Nanobody mutations against a RelE/ParE family toxin

The target was a RelE/ParE family toxin from a type II toxin-antitoxin system of Flavobacteriales, possibly a single domain of the protein.

Target sequence: MEYFIEISEEAKANIEEALNYYSVISTSLKDRFEAELSKSIDLLSKNPLQHQIRYRKIRIAFTSVFPYGIHYIVENEYVYIFNILHTKRFFK

The binder was a nanobody of 125 residues.

Starting sequence: QVQLQESGGGLVQAGGSLRLSCAASGRTIYISAMGWFRQAPGKEREFVATISWSGGRTYYTDSVKGRFTISRDNAKNTVYLQMNSLKPDDTAVYYCAAAESPRRDLPLEEAYDYWGQGTQVTVSS

The site on the target spanned a helical face, including K12, E16, L19, E34, L37 and D42, and neighboring strands carrying F4 to I7, Y78 and Y80. Numbering runs sequentially along each chain, not by an antibody scheme. No binder was made or tested, and all structures and binding effects here are predictions. Each design was built on the best so far, called the template.

The first design changed P to V at position 102, in CDR3, and appeared to match the template in predicted binding. Proline had rested against target I5 and E6. Valine touched F4, E6 and Y78, and its backbone hydrogen bonded to the last two. These bonds brought no net gain, and the mutation was dropped.

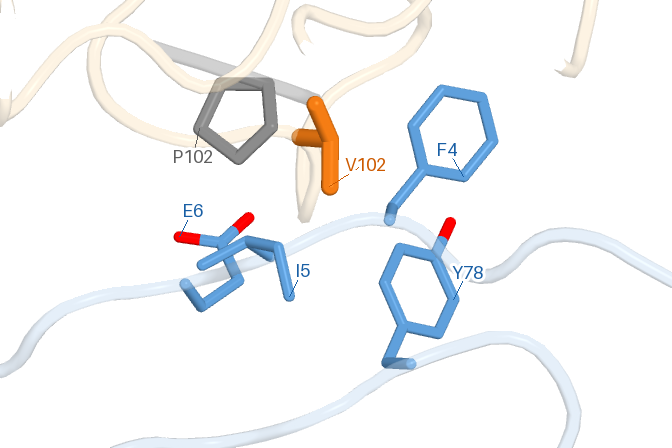
P to V at position 102 near target F4, I5, E6 and Y78, with the old side chain gray, the new one orange and the target blue. Each close-up shows one of several predicted models, with close polar atoms joined by dashes; some don't hold up in repeat predictions, and the text doesn't count them.

With R to E at position 103, also in CDR3, the model looked like a worse binder than the template. The arginine had no steady target contact, and the variant could not be placed reliably, so contacts did not explain the loss. A negative charge near target E6 may have been unwelcome.

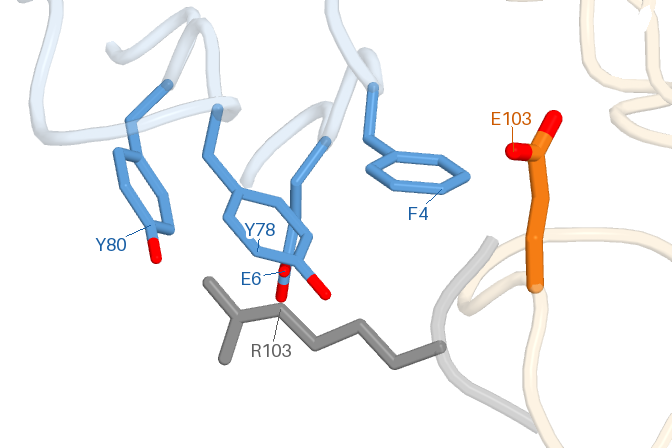
R to E at position 103, laid onto the template's pose, with target F4, E6, Y78 and Y80.

The design combining R to M at position 27 with G to K at position 55 was expected to bind far more weakly. In CDR1, R27 had formed a salt bridge with target E16 and leaned on L19, while G55 in CDR2 only grazed target E2. Methionine could not keep that salt bridge, but with two mutations and no dependable pose, neither could be blamed alone.

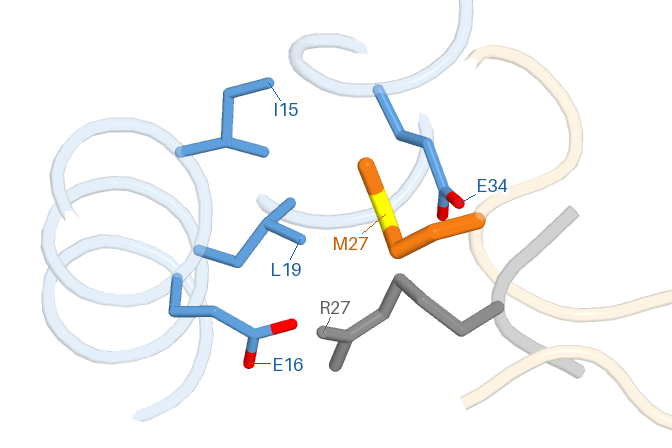
R to M at position 27, with target I15, E16, L19 and E34.

G to R at position 55, on its own, gave far inferior computed binding. Arginine might seem a natural partner for target E2, yet no convincing complex emerged. A long, charged side chain may have fitted this part of the loop poorly.

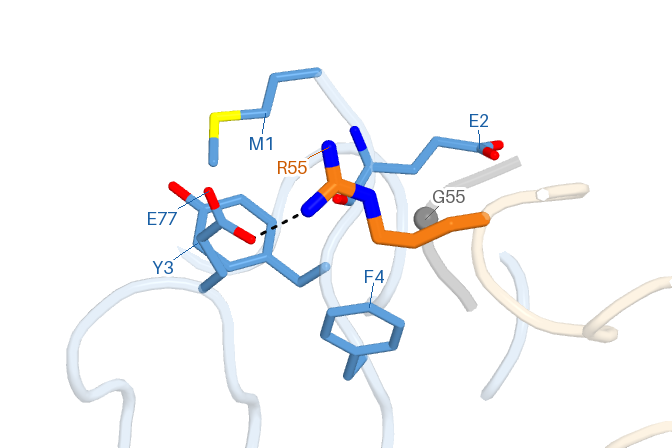
G to R at position 55, with target M1, E2, Y3, F4 and E77.

Pairing I to V at position 29 with S to G at position 52 was predicted to cost a great deal of affinity. I29 in CDR1 had packed against target I15, E34 and L37, whereas S52 in CDR2 had no regular partner. Valine may have been too short and glycine too flexible, but the pose was uncertain and the effects could not be separated.

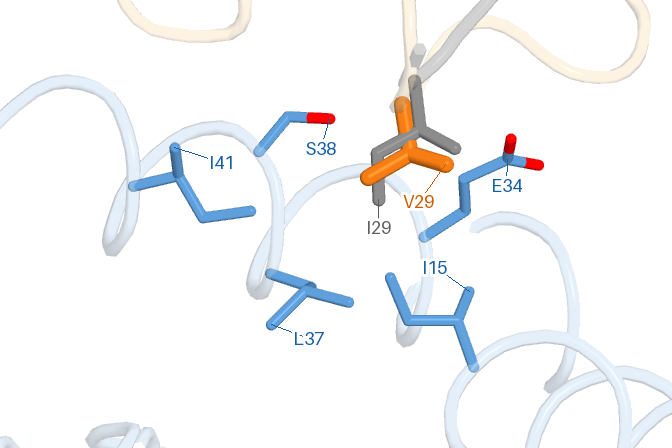
I to V at position 29, with target I15, E34, L37, S38 and I41.

With T to I at position 28, in CDR1, the modelled binder appeared to underperform the template. Threonine had only brushed target E34, and the variant settled into no clear pose, leaving the cause open. The starting sequence was still the template.

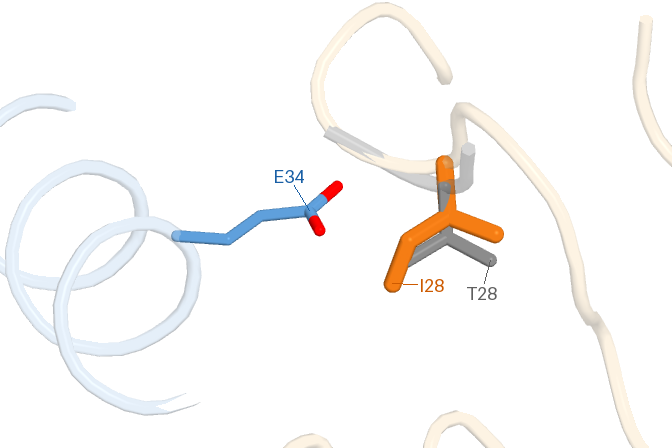
T to I at position 28, with target E34.

S to R at position 32, in CDR1, produced what looked in the prediction like a better binder. Serine had made no lasting contact, but arginine reached target I5, and binder I29 added a contact with target S38. The long aliphatic stem of arginine may have supplied packing that serine could not. This design became the template.

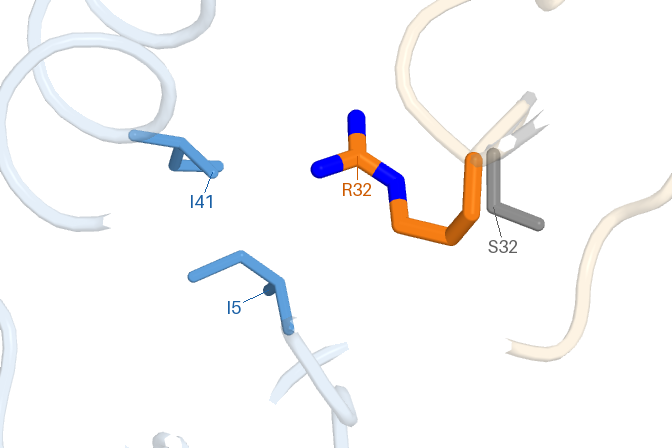
S to R at position 32, with target I5 and I41.

S to Y at position 52 was expected to bind on par with the new template, in which S52 hydrogen bonded to target E2. Tyrosine lay against target F4 instead. Binder S54 and G56 also lost their bonds to E2, while S54 and framework R72 engaged target D42. The trade seemed even, and serine stayed.

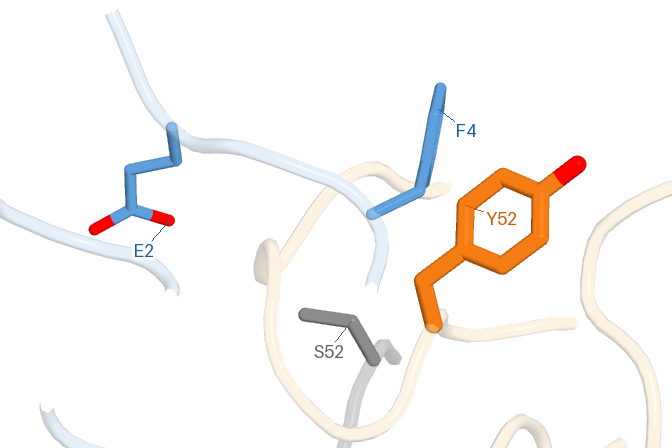
S to Y at position 52, with target E2 and F4.

When R to F at position 32 was set against the template, its computed binding was far inferior. Arginine had packed on target I5, but the phenylalanine variant had no trustworthy pose. Since both serine and arginine had been accommodated, a rigid, bulky ring was plausibly the difficulty.

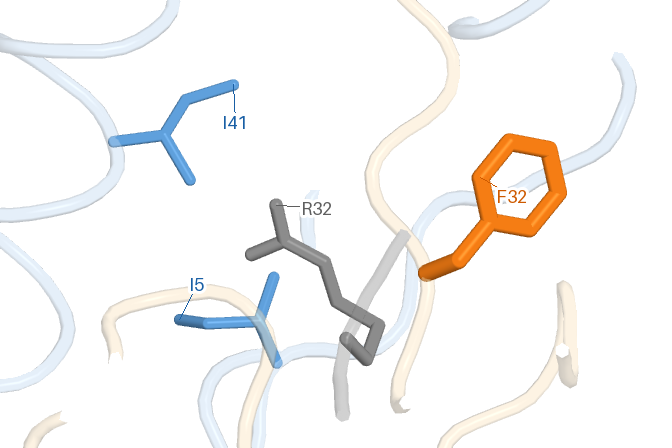
R to F at position 32, with target I5 and I41.

I to N at position 29 was predicted to lose much of the template's affinity. Isoleucine had nestled against target E34, L37 and S38, and the variant could not be positioned with confidence. A shorter, polar side chain probably suited the greasy surface around L37 poorly, consistent with the earlier loss involving valine.

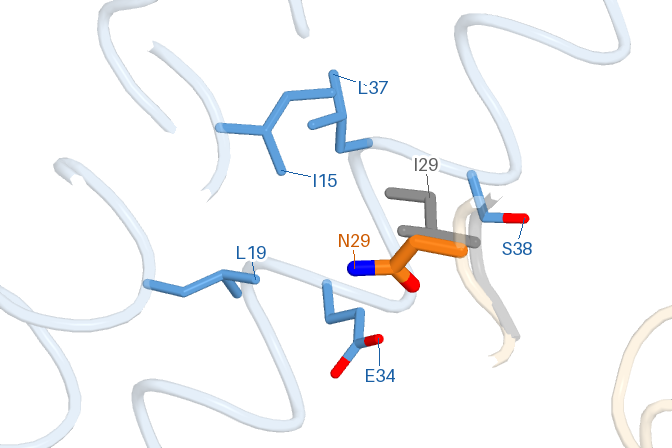
I to N at position 29, laid onto the template's pose, with target I15, L19, E34, L37 and S38.

With R to E at position 27, the binder appeared to fall far below the template in the model. R27 had by now formed salt bridges with both target E16 and E34, besides touching L19. No reliable pose remained, presumably because glutamate replaced attraction to two acids with repulsion.

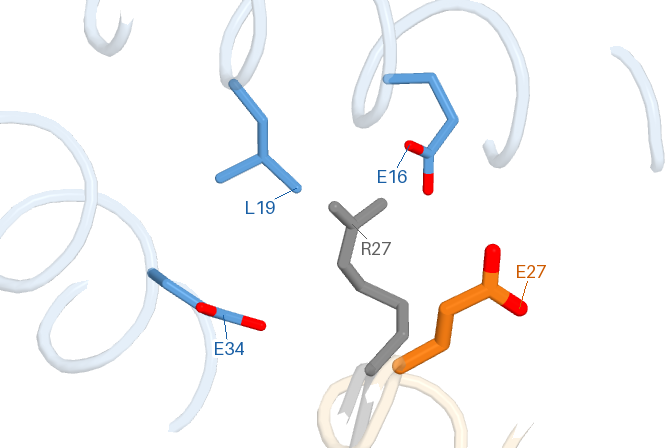
R to E at position 27, with target E16, L19 and E34.

The variant with W to H at position 53, in CDR2, looked like a better binder by prediction. Tryptophan had merely skimmed target S38 and D42, whereas histidine packed against D42 and hydrogen bonded to it. Binder S54, R57 and R104 also gained contacts with target D42, E2 and F4, respectively. The smaller polar ring seemed a better partner for the aspartate, and the template now carried R32 and H53.

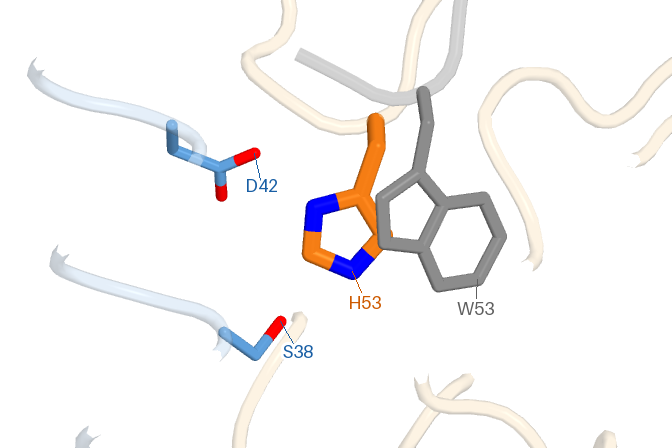
W to H at position 53, with target S38 and D42.

G to N at position 55, together with P to T at position 102, was expected to strengthen binding. Where glycine had hardly met target E2, asparagine lay along E2, Y3 and F4. Proline had packed on target F4, E6 and Y78; threonine kept F4 and hydrogen bonded to E6 through both backbone and side chain. Binder S54 gained bonds to the backbone of target Y3 and I5, although some contacts went, including that of binder R32 with target I5. This comparison could not divide the credit, and both mutations entered the template.

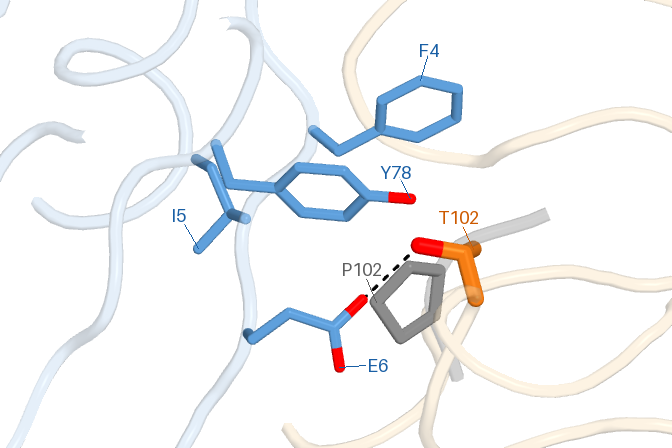
P to T at position 102, with target F4, I5, E6 and Y78.

The reversal, T to P at position 102, gave far inferior computed binding. Proline, which has neither a backbone NH nor a hydroxyl, lost both bonds to target E6 and scarcely reached F4. Binder S54 also lost its bonds to the target backbone. T102 therefore mattered, at least alongside N55. Since valine had made backbone bonds without benefit in the starting design, the hydroxyl may have been the useful difference.

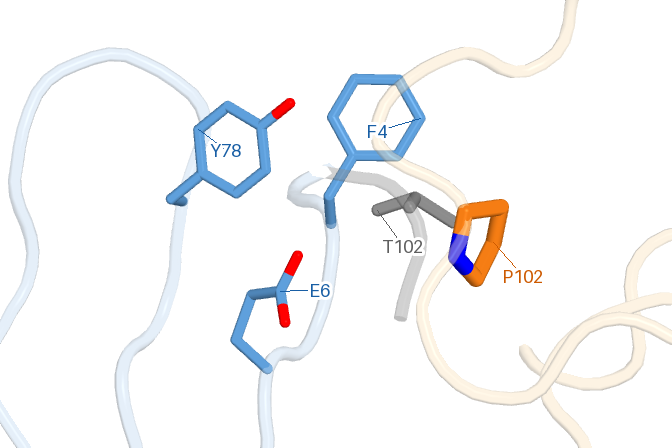
T to P at position 102, with target F4, E6 and Y78.

N to D at position 55 was predicted to lower affinity sharply. Aspartate kept target F4 and made a backbone hydrogen bond to E2, but no longer packed on E2 or Y3. Binder S52 and R57 lost their packing on F4. Negative charge near target E2 and E77 was a likely cause, though arginine had also fared badly, suggesting a preference for small, neutral residues.

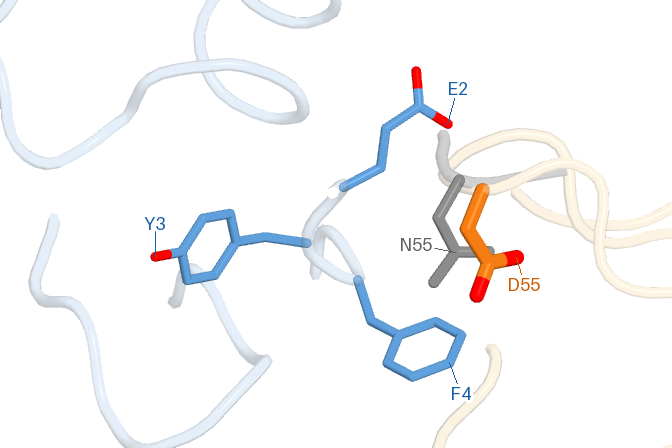
N to D at position 55, with target E2, Y3 and F4.

With R to K at position 103, the binder appeared to match the template's predicted binding. R103 now packed against target E6, Y78 and Y80 and hydrogen bonded to Y80, and lysine did the same. Either long, positive side chain seemed to serve, unlike the earlier glutamate. Arginine was retained.

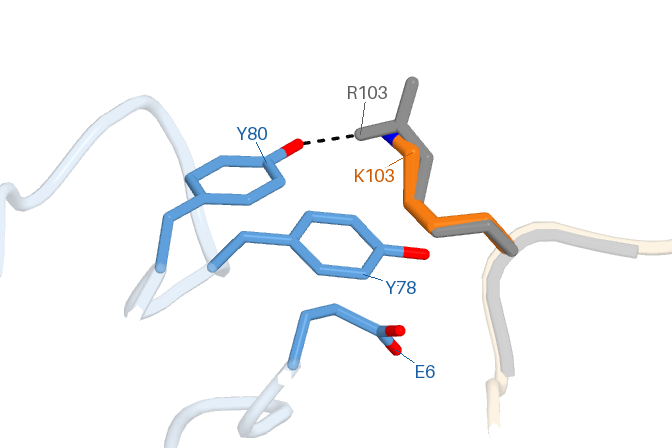
R to K at position 103, with target E6, Y78 and Y80.

The best design overall carried S to R at position 32, W to H at position 53, G to N at position 55 and P to T at position 102. It was predicted to bind far better than the start, with a confidently modelled interface.

Final sequence: QVQLQESGGGLVQAGGSLRLSCAASGRTIYIRAMGWFRQAPGKEREFVATISHSNGRTYYTDSVKGRFTISRDNAKNTVYLQMNSLKPDDTAVYYCAAAESTRRDLPLEEAYDYWGQGTQVTVSS

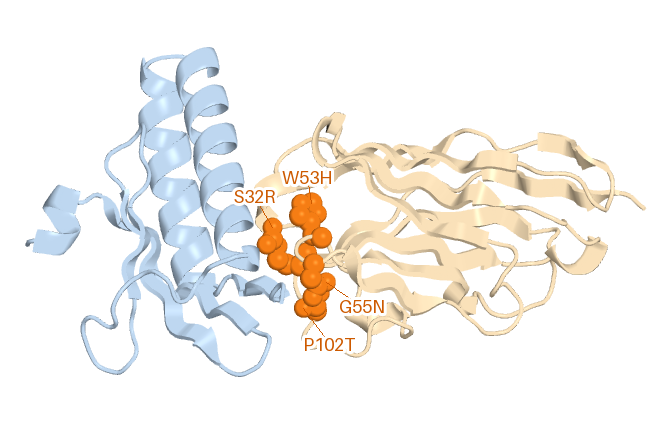
The whole final complex, with the target pale blue, the binder pale orange and side chains that differ from the start as orange spheres.

On the target's helical face, the predictions favored arginine at binder position 27, between target E16 and E34, and isoleucine at 29, against L37. Binder Y30 and E100 also engaged target K12, but were never varied. Arginine was preferred at 32 and histidine at 53, near target D42. Along the target's first strand, the predictions favored a small, neutral residue at 55, with asparagine in the best design, and threonine at 102 to bond with E6, while binder S54 held the strand's backbone and R57 paired with target E77. Position 103 suited arginine or lysine. They disfavored acids at 27, 55 and 103, arginine at 55, isoleucine at 28, asparagine at 29, phenylalanine at 32, and proline at 102 once N55 was present.